# Mutating a nanobody against cold shock-like protein CspA

The target was cold shock-like protein CspA from Pseudomonadota: MQTETGIVKWFNNEKGYGFIKPDNGGKDLFAHHSDIIGTGFKSLEENQRVTFVVAEGQKGPQAKSIQAA

The starting nanobody, numbered sequentially along its chain: QVQLVESGGGLVQAGGSLRLSCAVSGRTSSIKSFGWFRQAPGKEREFVAGILRSGGDTYVADSAKGRFTISRDNAKNSVYLQMDSLKPEDTALYYCAADRQNDIEAIMLPDFTDYWGQGTQVTVSS

All structures and binding effects here were computed rather than measured, and could be mistaken.

## CDR3 and the target's aromatic residues

The first candidate, A106→G/F112→I, was predicted to bind more weakly than the starting design. In the binder's CDR3 loop, A106 had rested against the target's W10, while F112 lay against Y17, F30 and K59 and made a backbone hydrogen bond to K15. The variant could not be placed reliably on the target. Losing a methyl group or a flat ring could each have loosened the fit, so the starting design remained the template.

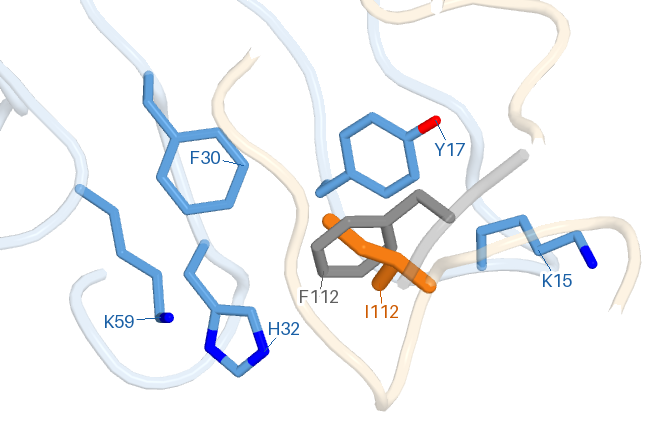
F112→I near the target's K15, Y17, F30 and K59, with the old side chain gray, the new one orange and target residues blue. These views use one predicted model apiece and draw its polar contacts as dashes; the text goes by what most predictions agree on, which may be fewer bonds.

For R100→S/L109→P/T113→L, the predicted consequence for complex formation was a loss. The binder's R100 had sat near the target's like-charged K15, and T113 only grazed that lysine, but L109 nestled among Y17, F19, F30 and K59. No dependable binding mode emerged. Proline has less reach than leucine and constrains the backbone, making it a plausible but unproven culprit.

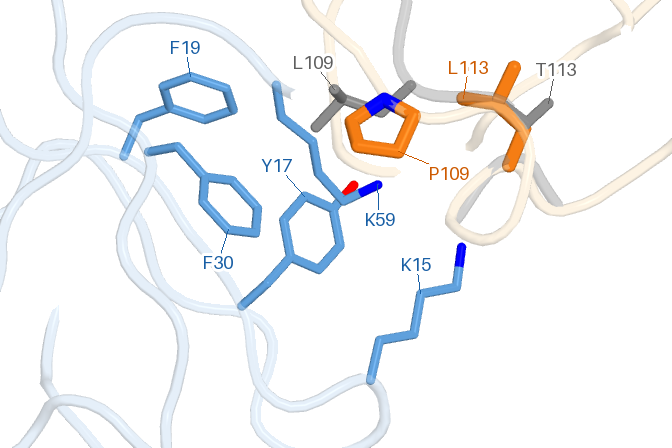
L109→P/T113→L laid onto the template's pose, with the target's K15, Y17, F19, F30 and K59.

## Around the target's K59

With D111→E installed, the nanobody was predicted to be a superior binder. Aspartate had hardly reached the target's K59, whereas glutamate lay along it and formed a salt bridge. The extra methylene group probably carried the same negative charge into range. This candidate became the template.

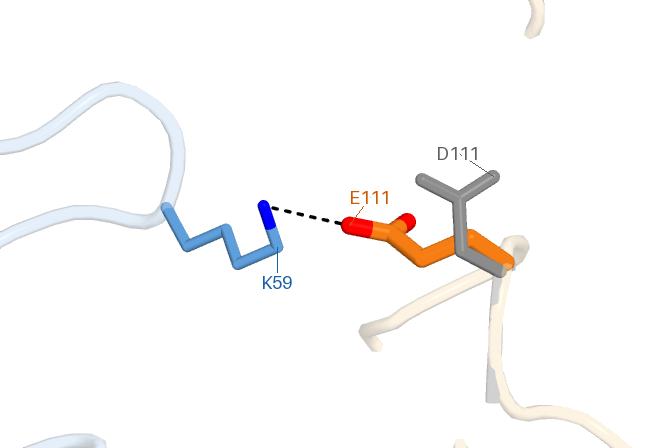
D111→E beside the target's K59.

The Q101→E/P110→A/F112→Y variant looked like a better binder than the template in the predictions. The binder's E101 kept glutamine's contact with the target's W10 and added a hydrogen bond to N12. Y112 preserved the backbone hydrogen bond and the contacts with Y17 and F30, and now also leaned on K15. Position 110 had no lasting target contact before or after. The credit could not be divided, and all three mutations were carried forward.

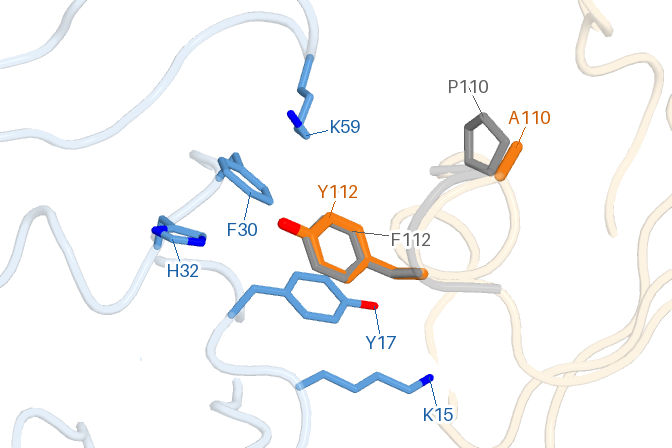
F112→Y/P110→A with the target's K15, Y17, F30 and K59.

## Along the target's K9, W10 and F19

All told, R100→F/D103→R/Y112→T was predicted to bind far more weakly, and it was dropped. The binder's D103 had formed a salt bridge with the target's K9, and both touched and hydrogen-bonded to W10. Arginine would bring a positive charge to that lysine, while threonine at 112 would remove the ring beside Y17 and F30. Either might outweigh any relief from removing R100's charge near K15, though no credible complex was available to inspect.

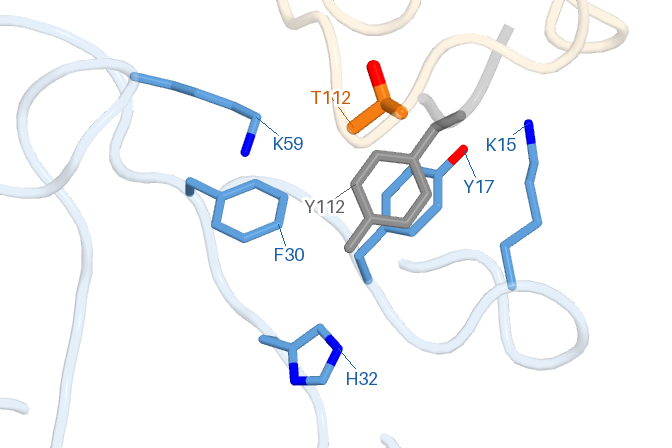
Y112→T near the target's K15, Y17, F30 and K59.

D103→M/E105→V brought a large predicted loss in complex formation and was also set aside. Both of the binder's acids had been close to the target's acidic D28, with E105 also touching F19. Removing them should have eased repulsion, yet the variant found no settled position. Methionine cannot replace D103's salt bridge to K9, and valine may have been too short for F19.

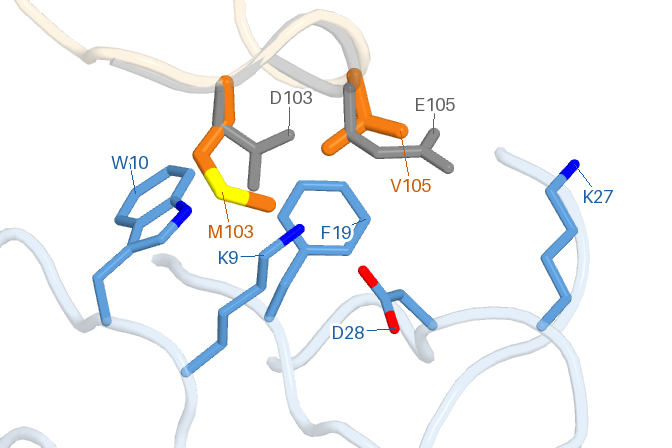
D103→M/E105→V laid onto the template's pose, with the target's K9, W10, F19 and D28.

With E105→L/T113→I in place, the model predicted a stronger binder. Leucine kept the contact with the target's F19 and settled against D28 without glutamate's opposing negative charge. A nonpolar side chain seemed well suited to this spot between a ring and an acid. Position 113 stayed clear of the target, although an indirect contribution remained possible. Both mutations joined the template.

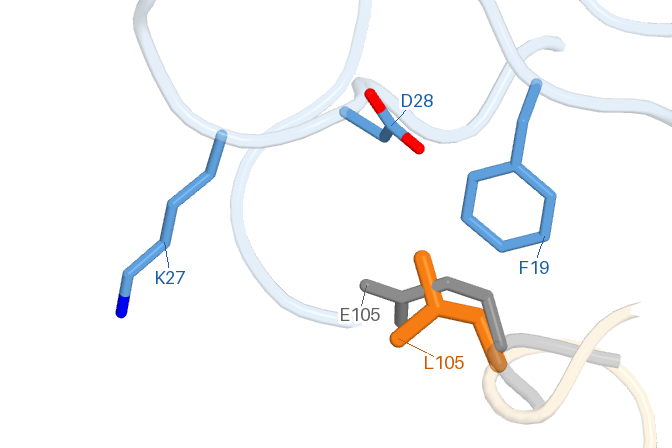
E105→L beside the target's F19 and D28.

A106→V/Y112→W looked far worse than the template in predicted binding. The binder's A106 had sat against the target's W10, and Y112 against K15, Y17, F30 and K59. Both replacements were bulkier, and no convincing complex formed in the model. One or both sites may have lacked the room, so the template stood.

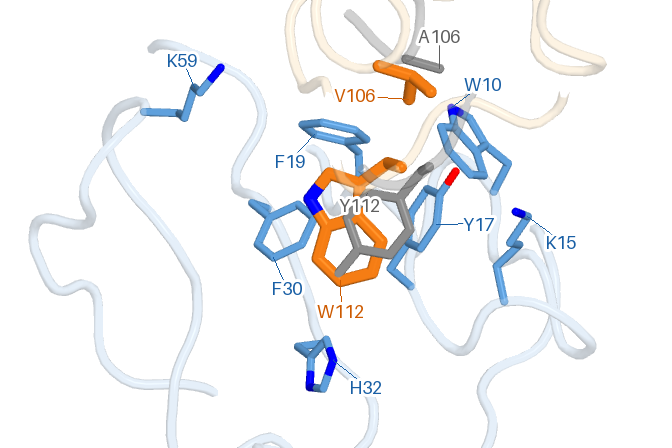
Y112→W/A106→V among the target's W10, K15, Y17, F30 and K59.

## CDR2 and the flanks of CDR3

Overall, the S54→R variant was predicted to bind about as well as the template. Position 54 lies in the binder's CDR2, where neither serine nor the much longer arginine made steady contact with the target. The new charge apparently had no partner, and it was not kept.

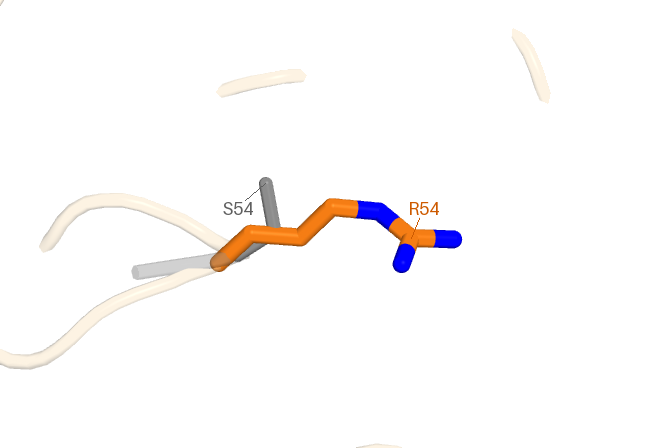
S54→R, with no target residue close enough to be drawn.

R100→K/E101→Q made no appreciable difference to predicted complex formation. In this template, the binder's R100 formed a salt bridge with the target's E14 while sitting near K15; lysine lost both the attraction and the repulsion. Q101 still touched W10 but gave up the hydrogen bond to N12. These interactions may have been minor, or their effects may have cancelled. The template was unchanged.

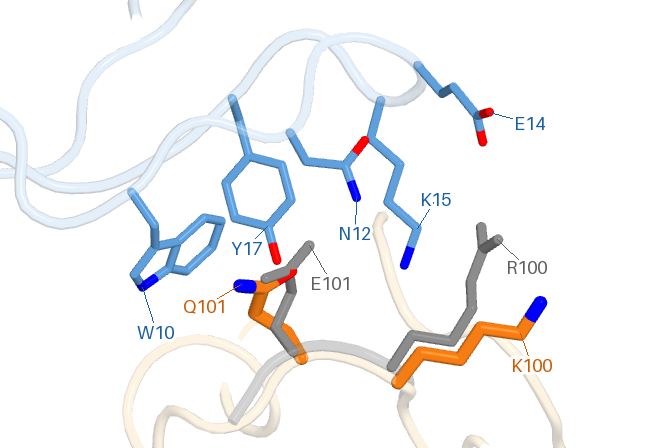
E101→Q/R100→K with the target's W10, N12, E14 and K15.

Carrying L105→Y/D114→E, the nanobody was predicted to be an inferior binder, and neither mutation was adopted. The binder's Y105 touched the target's F19 and D28 just as leucine had, and E114 retained the salt bridge to K15. The contacts did not explain the decline.

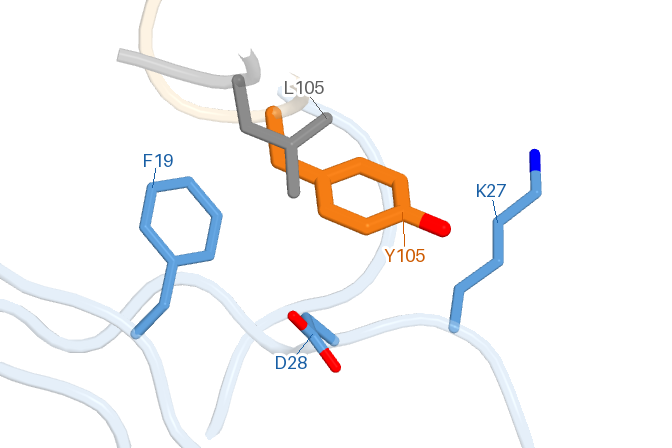
L105→Y beside the target's F19 and D28.

The D99→N/L109→V/Y112→R candidate looked like a much poorer binder in the predictions and was discarded. It neutralized the binder's D99, which had paired with the target's K15, shortened the leucine lying against Y17, F19 and F30, and replaced a ring with a positive charge near K15 and K59. No reliable arrangement was found. Poorer coverage of the aromatic patch was a reasonable suspicion, but no mutation could be singled out.

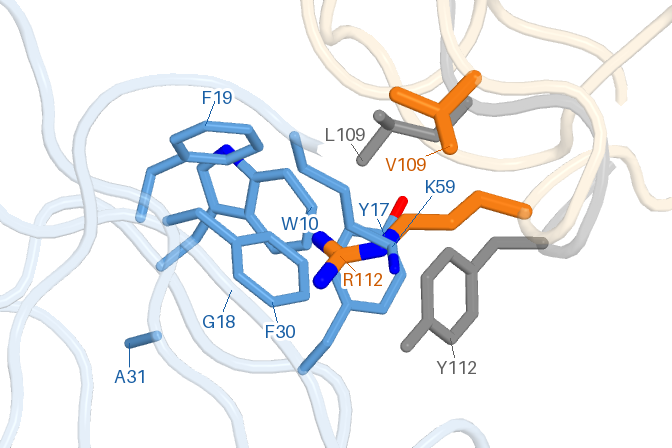
Y112→R/L109→V laid onto the template's pose, with the target's Y17, F19, F30 and K59.

On balance, R100→K/E101→Q/M108→Q was predicted to bind no differently from the template, which stayed in place. The binder again lost its links to the target's E14 and N12 while still touching W10. Neither methionine nor glutamine at 108 engaged the target, and the similar result without that mutation suggested the position mattered little.

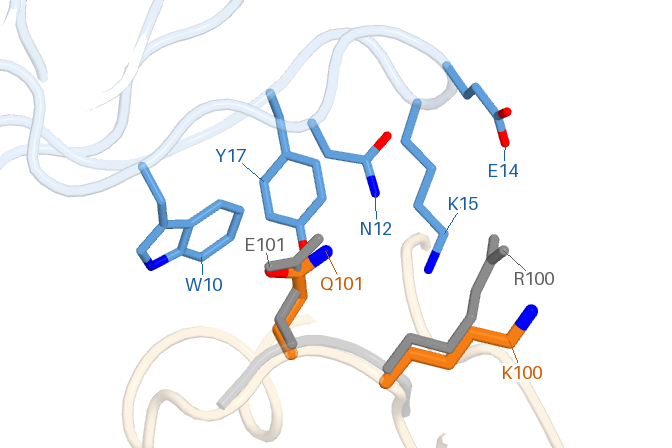
E101→Q/R100→K in the candidate that also carried M108→Q, with the target's W10, N12, E14 and K15.

## Around the target's K15 and W10

For D99→G/Y112→F, the computed effect on complex formation was a large loss, and the template was retained. The mutations removed the binder's D99 salt bridge to the target's K15 and the hydroxyl of the ring beside K15, Y17 and F30. The variant had no trustworthy bound structure. Phenylalanine had been compatible with binding in the starting design, so glycine may have made the loop too flexible, though the hydroxyl could also have mattered.

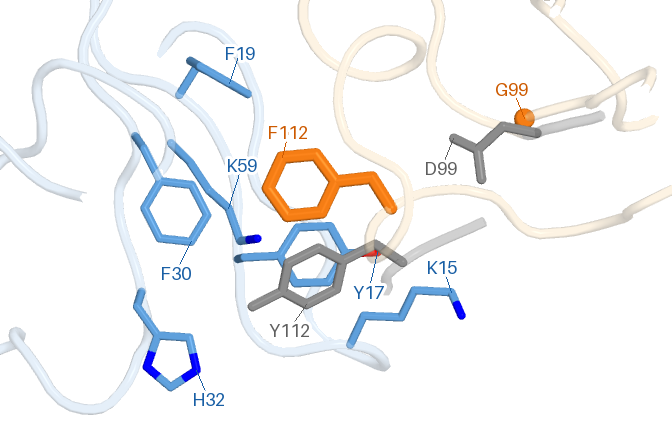
Y112→F/D99→G with the target's K15, Y17, F30 and K59.

With D99→L/I104→L installed, the nanobody was expected to bind more strongly. Leucine at 99 gave up the salt bridge and only brushed the target's K15 and Y17, while position 104 remained out of contact. The gains appeared at the binder's E101, which now formed its own salt bridge to K15 and both touched and hydrogen-bonded to Y17. The pair may have let the loop settle differently, handing K15 to another acid. It became the template and showed that D99's salt bridge was dispensable in this setting.

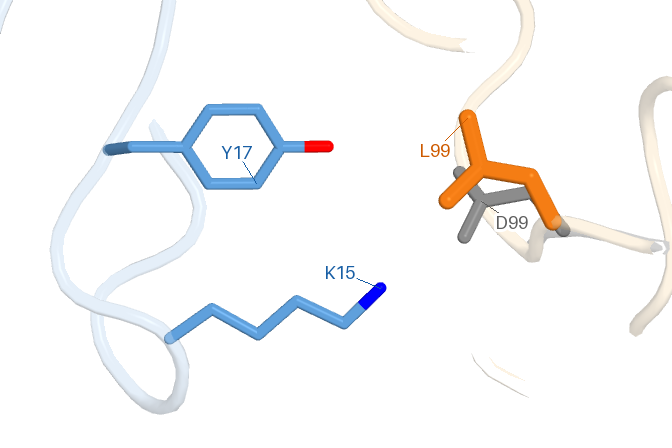
D99→L near the target's K15 and Y17.

A106→P/D114→N looked far weaker than the template in modelled binding and was not kept. The binder's A106 had by now been tucked against both W10 and Y17 of the target, and D114 was paired with K15. The model could not position the variant with confidence. Proline may have distorted a snug stretch of the loop, and neutral asparagine could not form the salt bridge.

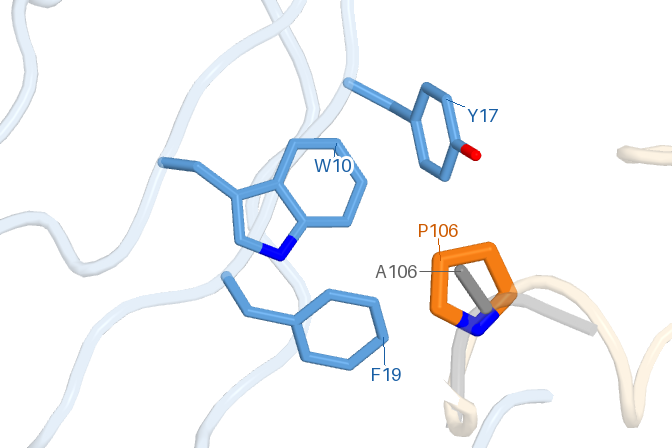
A106→P laid onto the template's pose, with the target's W10, Y17 and F19.

Taken together, D103→E/D114→Q was predicted to bind much more weakly, leaving the template as it was. Glutamine removed the binder's charge facing the target's K15. Glutamate kept the charge at 103 but added length, which may have upset aspartate's fit with K9 and W10 or brought it nearer D28. With no well-defined complex, these possibilities could not be separated.

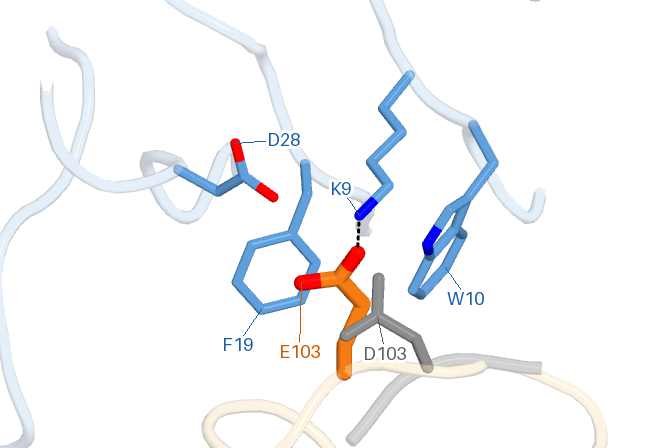
D103→E among the target's K9, W10, F19 and D28.

The predicted consequence of E101→L/D103→E was a large loss in complex formation, and it was rejected. Leucine could not reproduce the binder's E101 hydrogen bonds to the target's N12 and Y17 or its salt bridge to K15. Position 103 was lengthened again, and again no stable placement emerged. The recurrence cast suspicion on E103, though it was never tested alone.

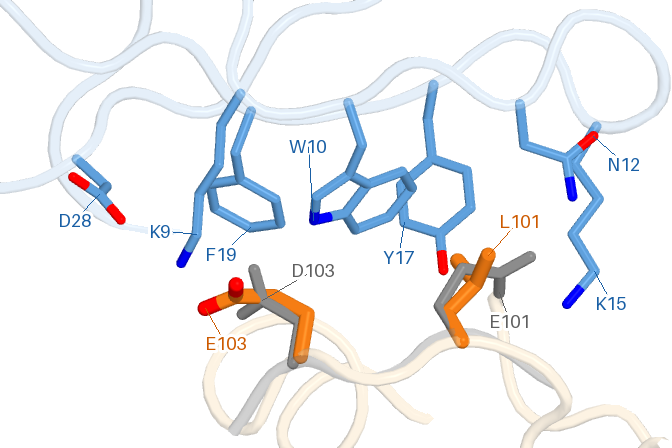
D103→E/E101→L laid onto the template's pose, with the target's K9, W10, N12, K15 and Y17.

## The whole interface

The best design overall carried D99→L/Q101→E/I104→L/E105→L/P110→A/D111→E/F112→Y/T113→I. It was predicted to bind far better than the starting nanobody, with a confidently modelled interface made by CDR3.

Its sequence was: QVQLVESGGGLVQAGGSLRLSCAVSGRTSSIKSFGWFRQAPGKEREFVAGILRSGGDTYVADSAKGRFTISRDNAKNSVYLQMDSLKPEDTALYYCAALRENDLLAIMLAEYIDYWGQGTQVTVSS

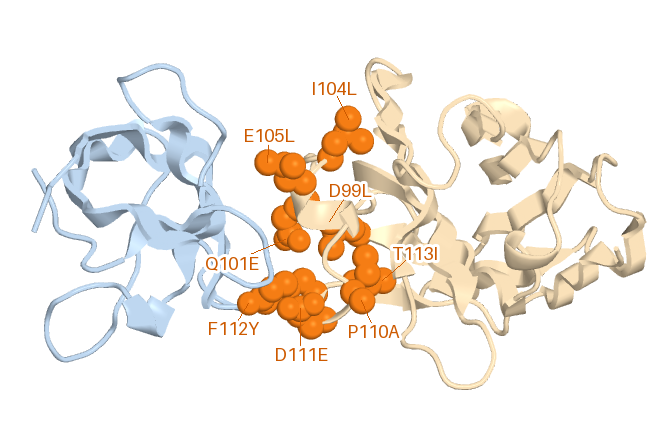
The final complex, with the target pale blue, the binder pale orange and the side chains that differ from the start as orange spheres.

The predictions favored a binder that covered the target's aromatic patch of W10, Y17, F19 and F30 with closely fitting side chains. That meant a small alanine at binder position 106 against W10 and Y17, leucine at 105 against F19, leucine at 109 across Y17, F19 and F30, and tyrosine at 112 beside K15, Y17 and F30.

Around that patch, they favored acids of the right length facing the target's lysines: D103 for K9, E111 for K59, and E101 and D114 for K15. D103 and E101 also hydrogen-bonded to the target's W10 and Y17, respectively. Only the predicted gain from E111 was isolated by a single mutation, so the other preferences rested on combinations.

More negative charge was not always favored, since leucine replaced the acids at 99 and 105 in improved candidates. Changes at 54 and 108, away from the target, offered no evident benefit. The predictions argued against replacing D103, even with glutamate, neutralizing D114, moving away from alanine at 106, shortening L109, or putting a nonaromatic residue or bulky tryptophan at 112.